Mutating a minibinder against a bacterial DUF2188 domain-containing protein

Target sequence: MRKRYFVEWNSNNQKWQLKQEKGSKAIKNFDTKAKAIIYSRNVAKNNAPSQLVIKKKNGKIEKEWTYGNDPYPPKG

Starting minibinder, 92 residues: DELSKYEFPEKVRIILDSGNIYSISLYKKGGKLVLYKSKNGKITSIKEAFELIKEIKKEFPKVLSKFKATKITSKGIIFHSIKDLKNVSLEQ

The site centered on a target strand running from E62 to Y67. The binder's first strand paired with it through backbone hydrogen bonds from E10, K11, R13 and I15, while binder P9, V12 and F60 rested against target W65. Salt bridges joined binder E7, R13, D17 and E59 to target K45, E64, K56 and K63, respectively.

All structures and changes in binding were computed, not measured. Each mutant was built on and compared with the current lead, the best design up to that point. Residues below belong to the binder unless marked as the target's.

1. V34E+K37L ranked far lower than the starting design. Neither third-strand position had been in steady contact with the target, and the mutant could not be placed reliably, so the contacts did not explain the loss.

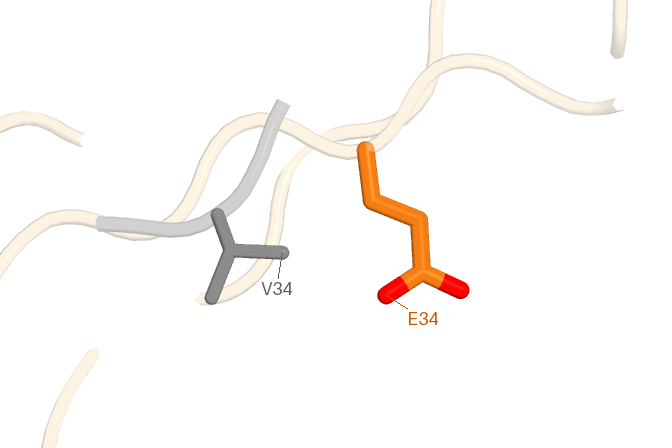
V34E overlaid on the earlier pose, with the old side chain gray and the new one orange; target residues, blue in the close-ups, are too distant to appear here. Throughout, dashed lines are the polar contacts of just the one model drawn; the discussion ignores those that don't recur across predictions.

2. With D17G+E59F, predicted affinity fell sharply. Loop residue D17 and helix residue E59 had paired with target K56 and K63. The mutant had no dependable pose, perhaps because neither glycine nor phenylalanine can offset a lysine's charge.

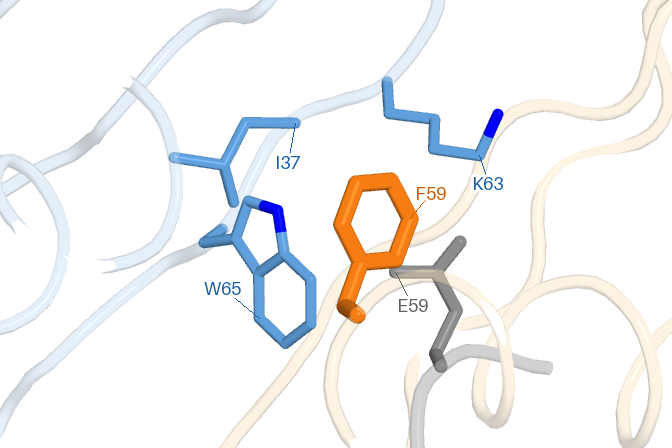
E59F with target I37, K63 and W65.

3. K11Y+I15Y was a poorer predicted binder. Both positions had taken part in strand pairing, and I15 had also nestled against target I61 and E62. Bulky rings may have fitted this strand badly, although the mutant's placement was too uncertain to tell.

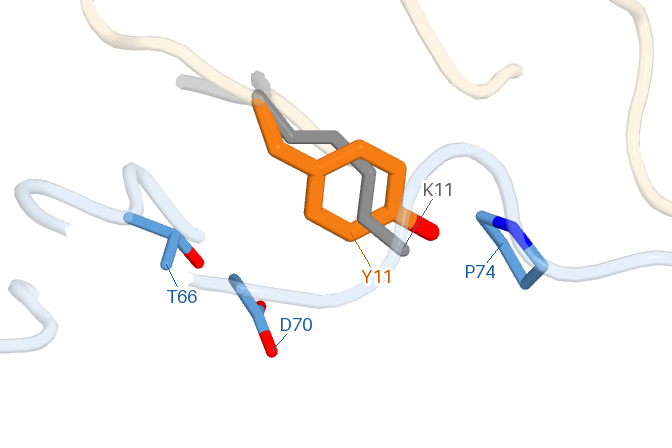
K11Y with target T66, D70 and P74.

4. I14G+I15Y was far inferior by the score, and its binding mode was unresolved. I14 had only grazed target E62 and K63, but flexible glycine may have loosened the strand just where I15 was also being replaced.

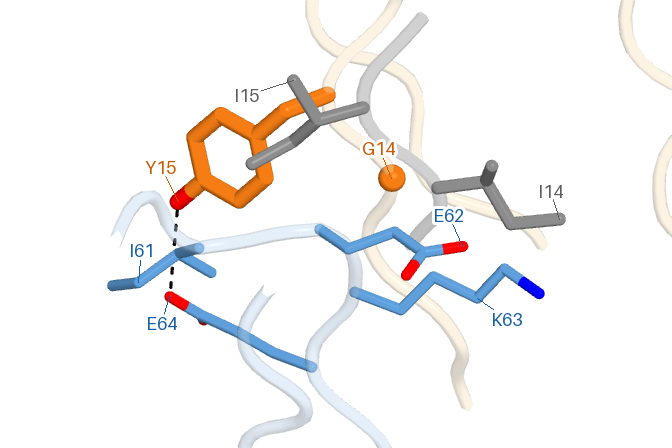
I14G+I15Y with target I61, E62, K63 and E64.

5. I15A+E59R greatly decreased predicted affinity. Alanine removed most of the side chain that had met target I61 and E62, and arginine reversed the charge facing target K63. Either could have hurt, but no trustworthy pose emerged.

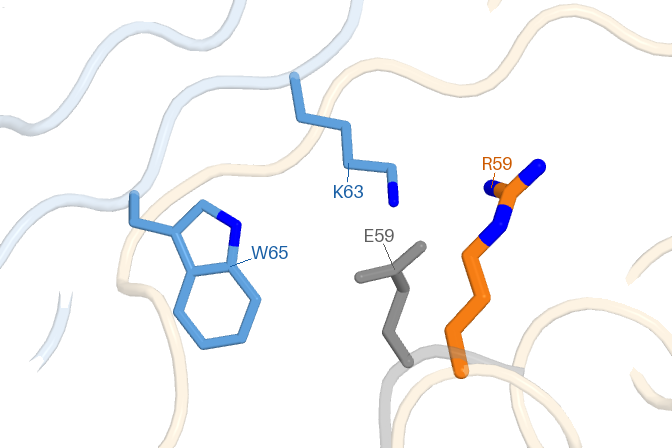
E59R overlaid on the earlier pose, with target K63 and W65.

6. V34E+F79L ranked higher and replaced the starting design as the current lead. These positions, on the third and fifth strands, had no steady target contact before or after. Elsewhere, P9 left target W65 and D17 lost its salt bridge to target K56, so the contacts offered no reason for the gain.

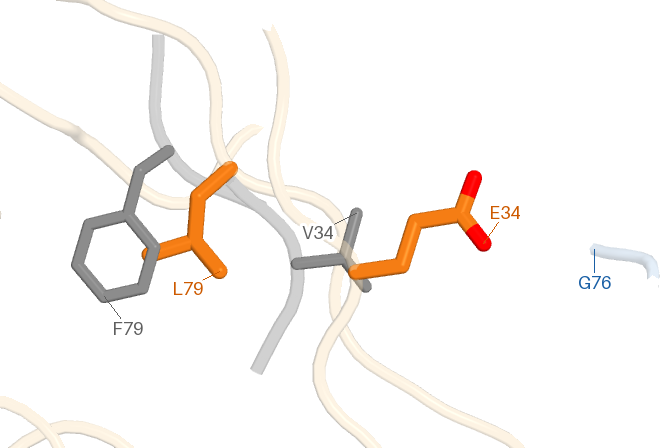
V34E+F79L with target G76.

7. K37L+F50K was a much poorer predicted binder than the current lead. Position 37 and helix position 50 still did not engage the target. The contacts of P9 with target W65 and D17 with target K56 returned, showing that added contacts need not mean a better prediction.

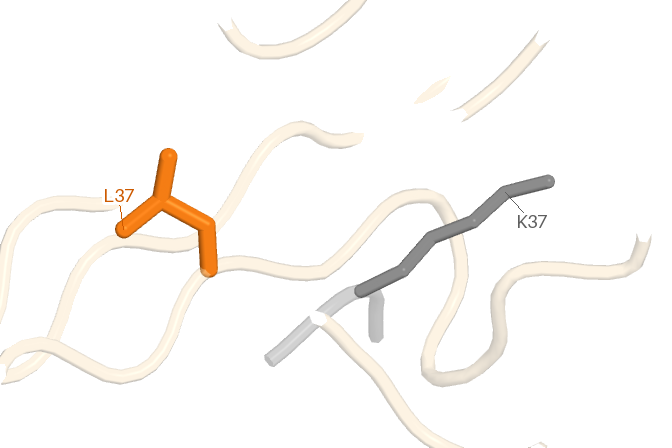
K37L with the old binder overlaid on the new pose and no target residue in range.

8. For E7A+E59Q, predicted affinity fell steeply. The two glutamates had lain against target K45 and K63 and formed salt bridges with them. Their neutral replacements could not pair charges, which may be why no reliable complex was found.

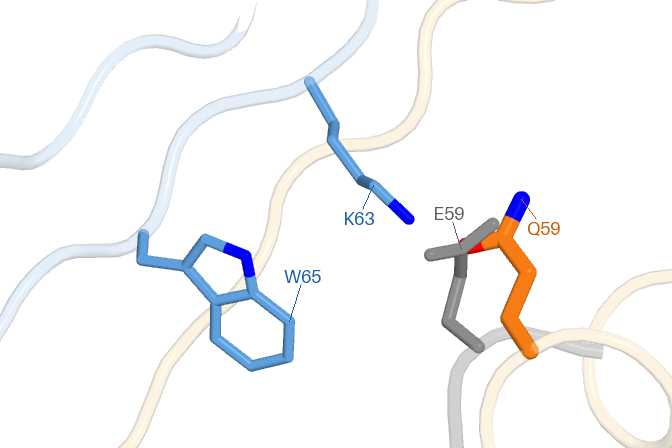
E59Q with target K63 and W65.

9. P9L+F50K left predicted affinity about unchanged and was not kept. In the first strand, P9 had leaned on target Y67, whereas L9 made a backbone hydrogen bond with target G68. The binder shifted, bringing F8 against target T66, G68 and N69. E10 lost its backbone bond to target T66 and E59 its packing against target K63, possibly cancelling those gains.

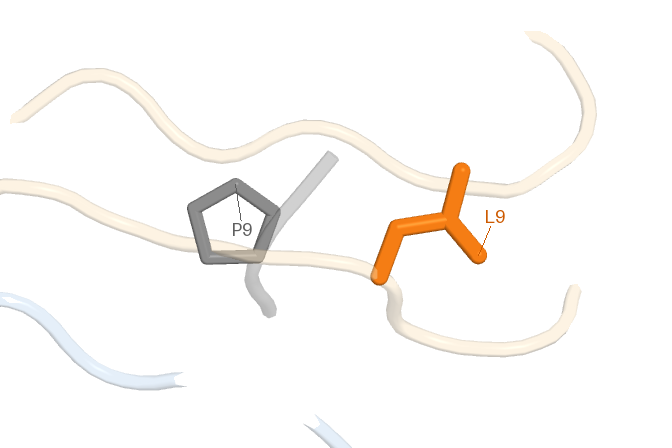
P9L with the old binder overlaid on the new pose and no target residue near enough to draw.

10. D17E+Y36F ranked far lower. In the current lead, D17 only brushed target K56, and Y36 on the third strand had no lasting contact. Both mutations were conservative, yet the mutant lacked a credible pose, and the contacts gave little clue why.

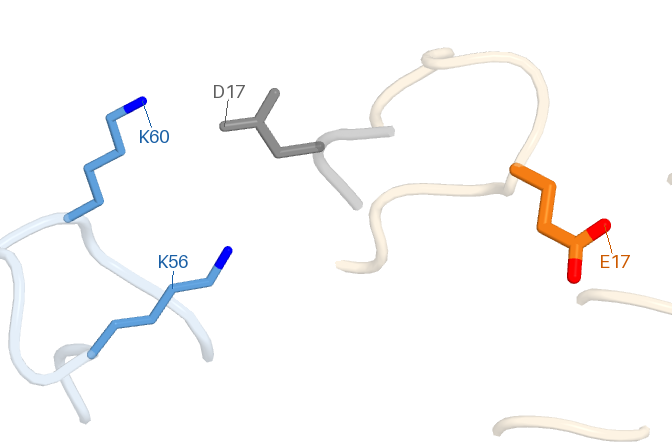
D17E overlaid on the earlier pose, with target K56 and K60.

11. With E7S+E34K, predicted affinity decreased greatly, and the pose was uncertain. Serine could not keep the salt bridge from E7 to target K45, while E34 had no steady partner to lose. A more positive binder may also have suited this lysine-rich site poorly.

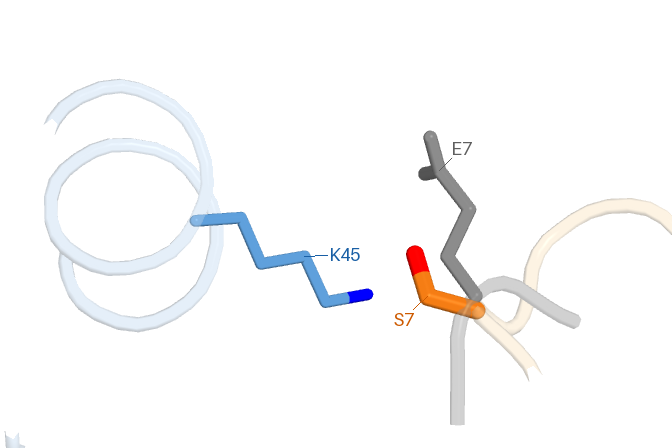
E7S with target K45.

12. P9L+K37L increased predicted affinity and became the current lead. L9 only skimmed target Y67, where proline had packed, and position 37 remained without a partner. The binder shifted, setting Y6 against target Y72 and F8 against target T66 and Y67, with the same losses at E10 and E59 as in mutant 9. Since both P9L mutants shifted, removing the rigid proline plausibly let the strand settle differently, though neither mutation was tested alone.

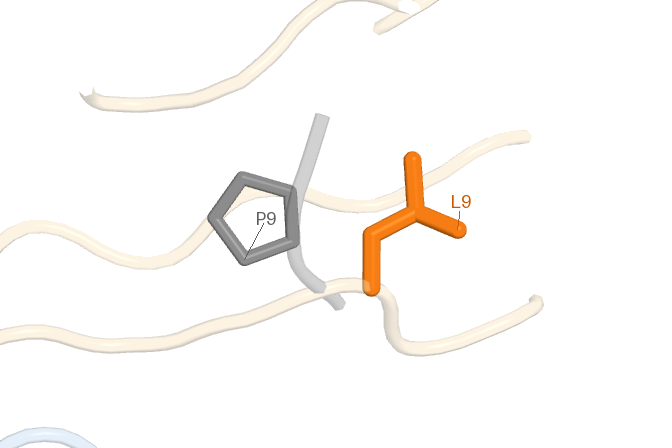
P9L with the old binder superimposed on the new pose and no target residue within range.

13. S23H+S89E was inferior by the score. On the second strand, H23 turned a glancing contact with target G76 into packing and a hydrogen bond. Loop position 89 traded a hydrogen bond to target R41 for a salt bridge with target K45. However, K11 lost its bond to target G76 and I15 its packing against target E62 and K63, which may have outweighed the gains.

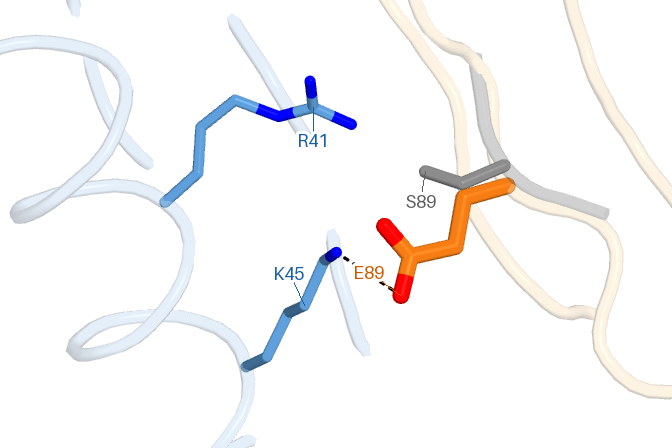
S89E with target R41 and K45.

14. K11Q+E59K ranked lower. Q11 kept the backbone pairing with target T66 but lost the lysine's salt bridge to target D70 and hydrogen bond to target G76. K59 no longer engaged target K63, as expected for like charges. Y6, S25 and Y27 also lost contacts with the target's C-terminal loop, suggesting that its hold had loosened.

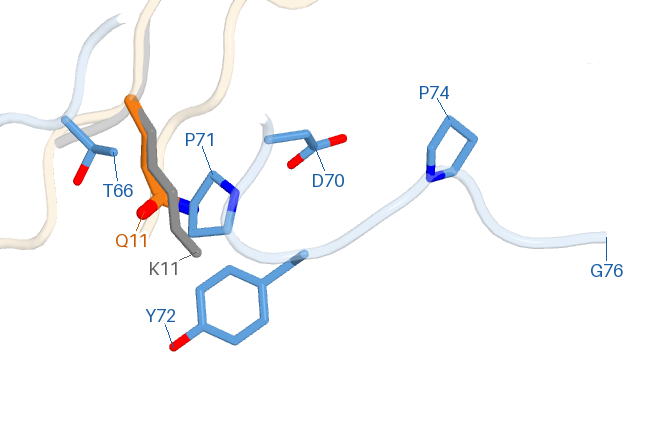
K11Q with target T66, D70, P71, Y72, P74 and G76.

15. With S25M+E59D, predicted affinity fell. M25, on the second strand, reached target P73 as well as P74, but D59 lost the salt bridge to target K63. Aspartate kept the charge and was probably too short. Y6, K11 and I15 lost contacts too.

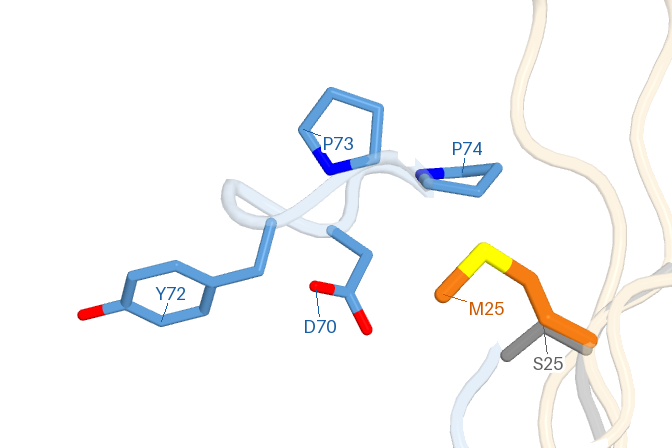
S25M with target D70, Y72, P73 and P74.

16. E10D+E91P was a far poorer predicted binder. The shorter D10 retained the salt bridge to target R41 but gave up hydrogen bonding and packing with target Y67. Loop position 91 touched the target only lightly before and after. E59 and F60 also parted from target K63 and W65, suggesting a wider disturbance.

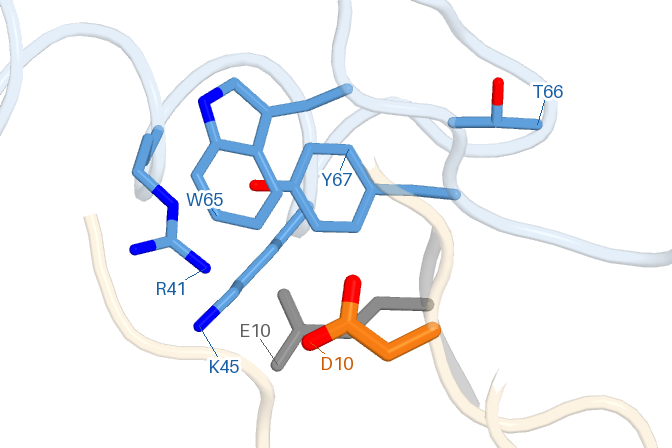
E10D with target R41, K45, W65, T66 and Y67.

17. F50K+E91L was superior by the score and became the current lead. E91 had scarcely reached target R41 and K45, whereas L91 bonded through its backbone to target R41 and took over from L90 against target W65. S23 also settled against target G76. Leucine's fit to the tryptophan ring may explain the gain, but a contribution from K50, which had no steady target contact, could not be excluded.

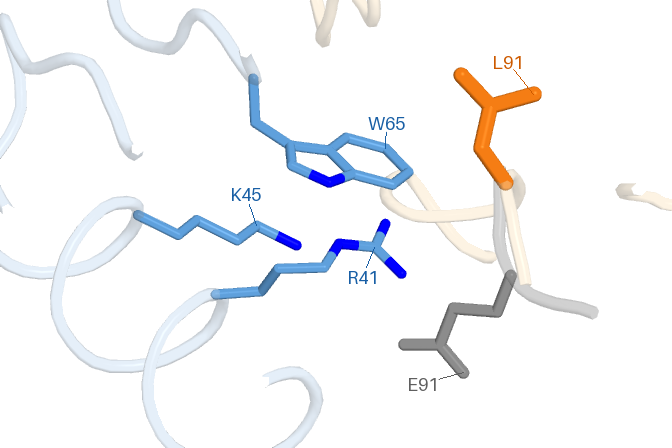
E91L with target R41, K45 and W65.

The best design overall was mutant 17, carrying P9L+V34E+K37L+F50K+F79L+E91L. It ranked far higher than the starting design, and its interface was predicted with confidence.

Final sequence: DELSKYEFLEKVRIILDSGNIYSISLYKKGGKLELYLSKNGKITSIKEAKELIKEIKKEFPKVLSKFKATKITSKGIILHSIKDLKNVSLLQ

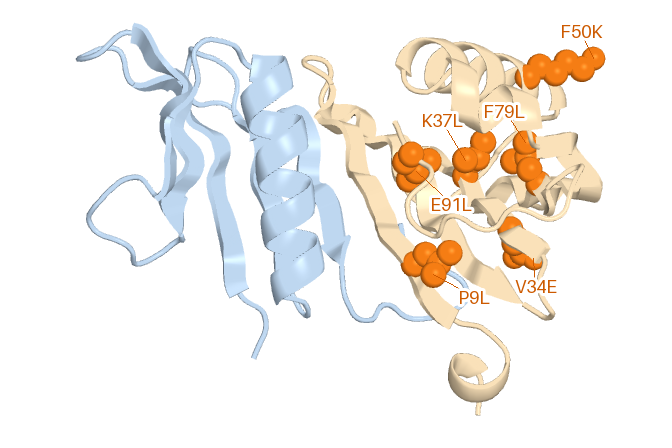
The final complex, with the target pale blue, the binder pale orange and side chains that differ from the start as orange spheres.

The predictions favored a binder strand paired with the target's, with K11, R13 and I15 bonding to the backbone of target T66, E64 and E62. Nonpolar side chains supported it: V12, F60 and L91 gathered around target W65, I14 and I15 lay against target K63, and F8 covered target T66 through D70. Aromatic Y6, Y27 and Y36, helped by E34 and the small S23 and S25, held the target loop from P71 to G76.

They also favored complementary charges with enough reach: glutamates at 10 and 59 for target R41 and K63, aspartate at 17 for target K56, and basic residues at 11 and 13 for target D70 and E64. Changes to avoid included replacing E59, even with aspartate, shortening E10, replacing K11 or D17, and exchanging I15 for alanine or tyrosine. Because every mutant carried two mutations, these preferences remain inferences. Context mattered as well: V34E, K37L and F50K each appeared in a much poorer predicted binder before being carried forward with a different partner.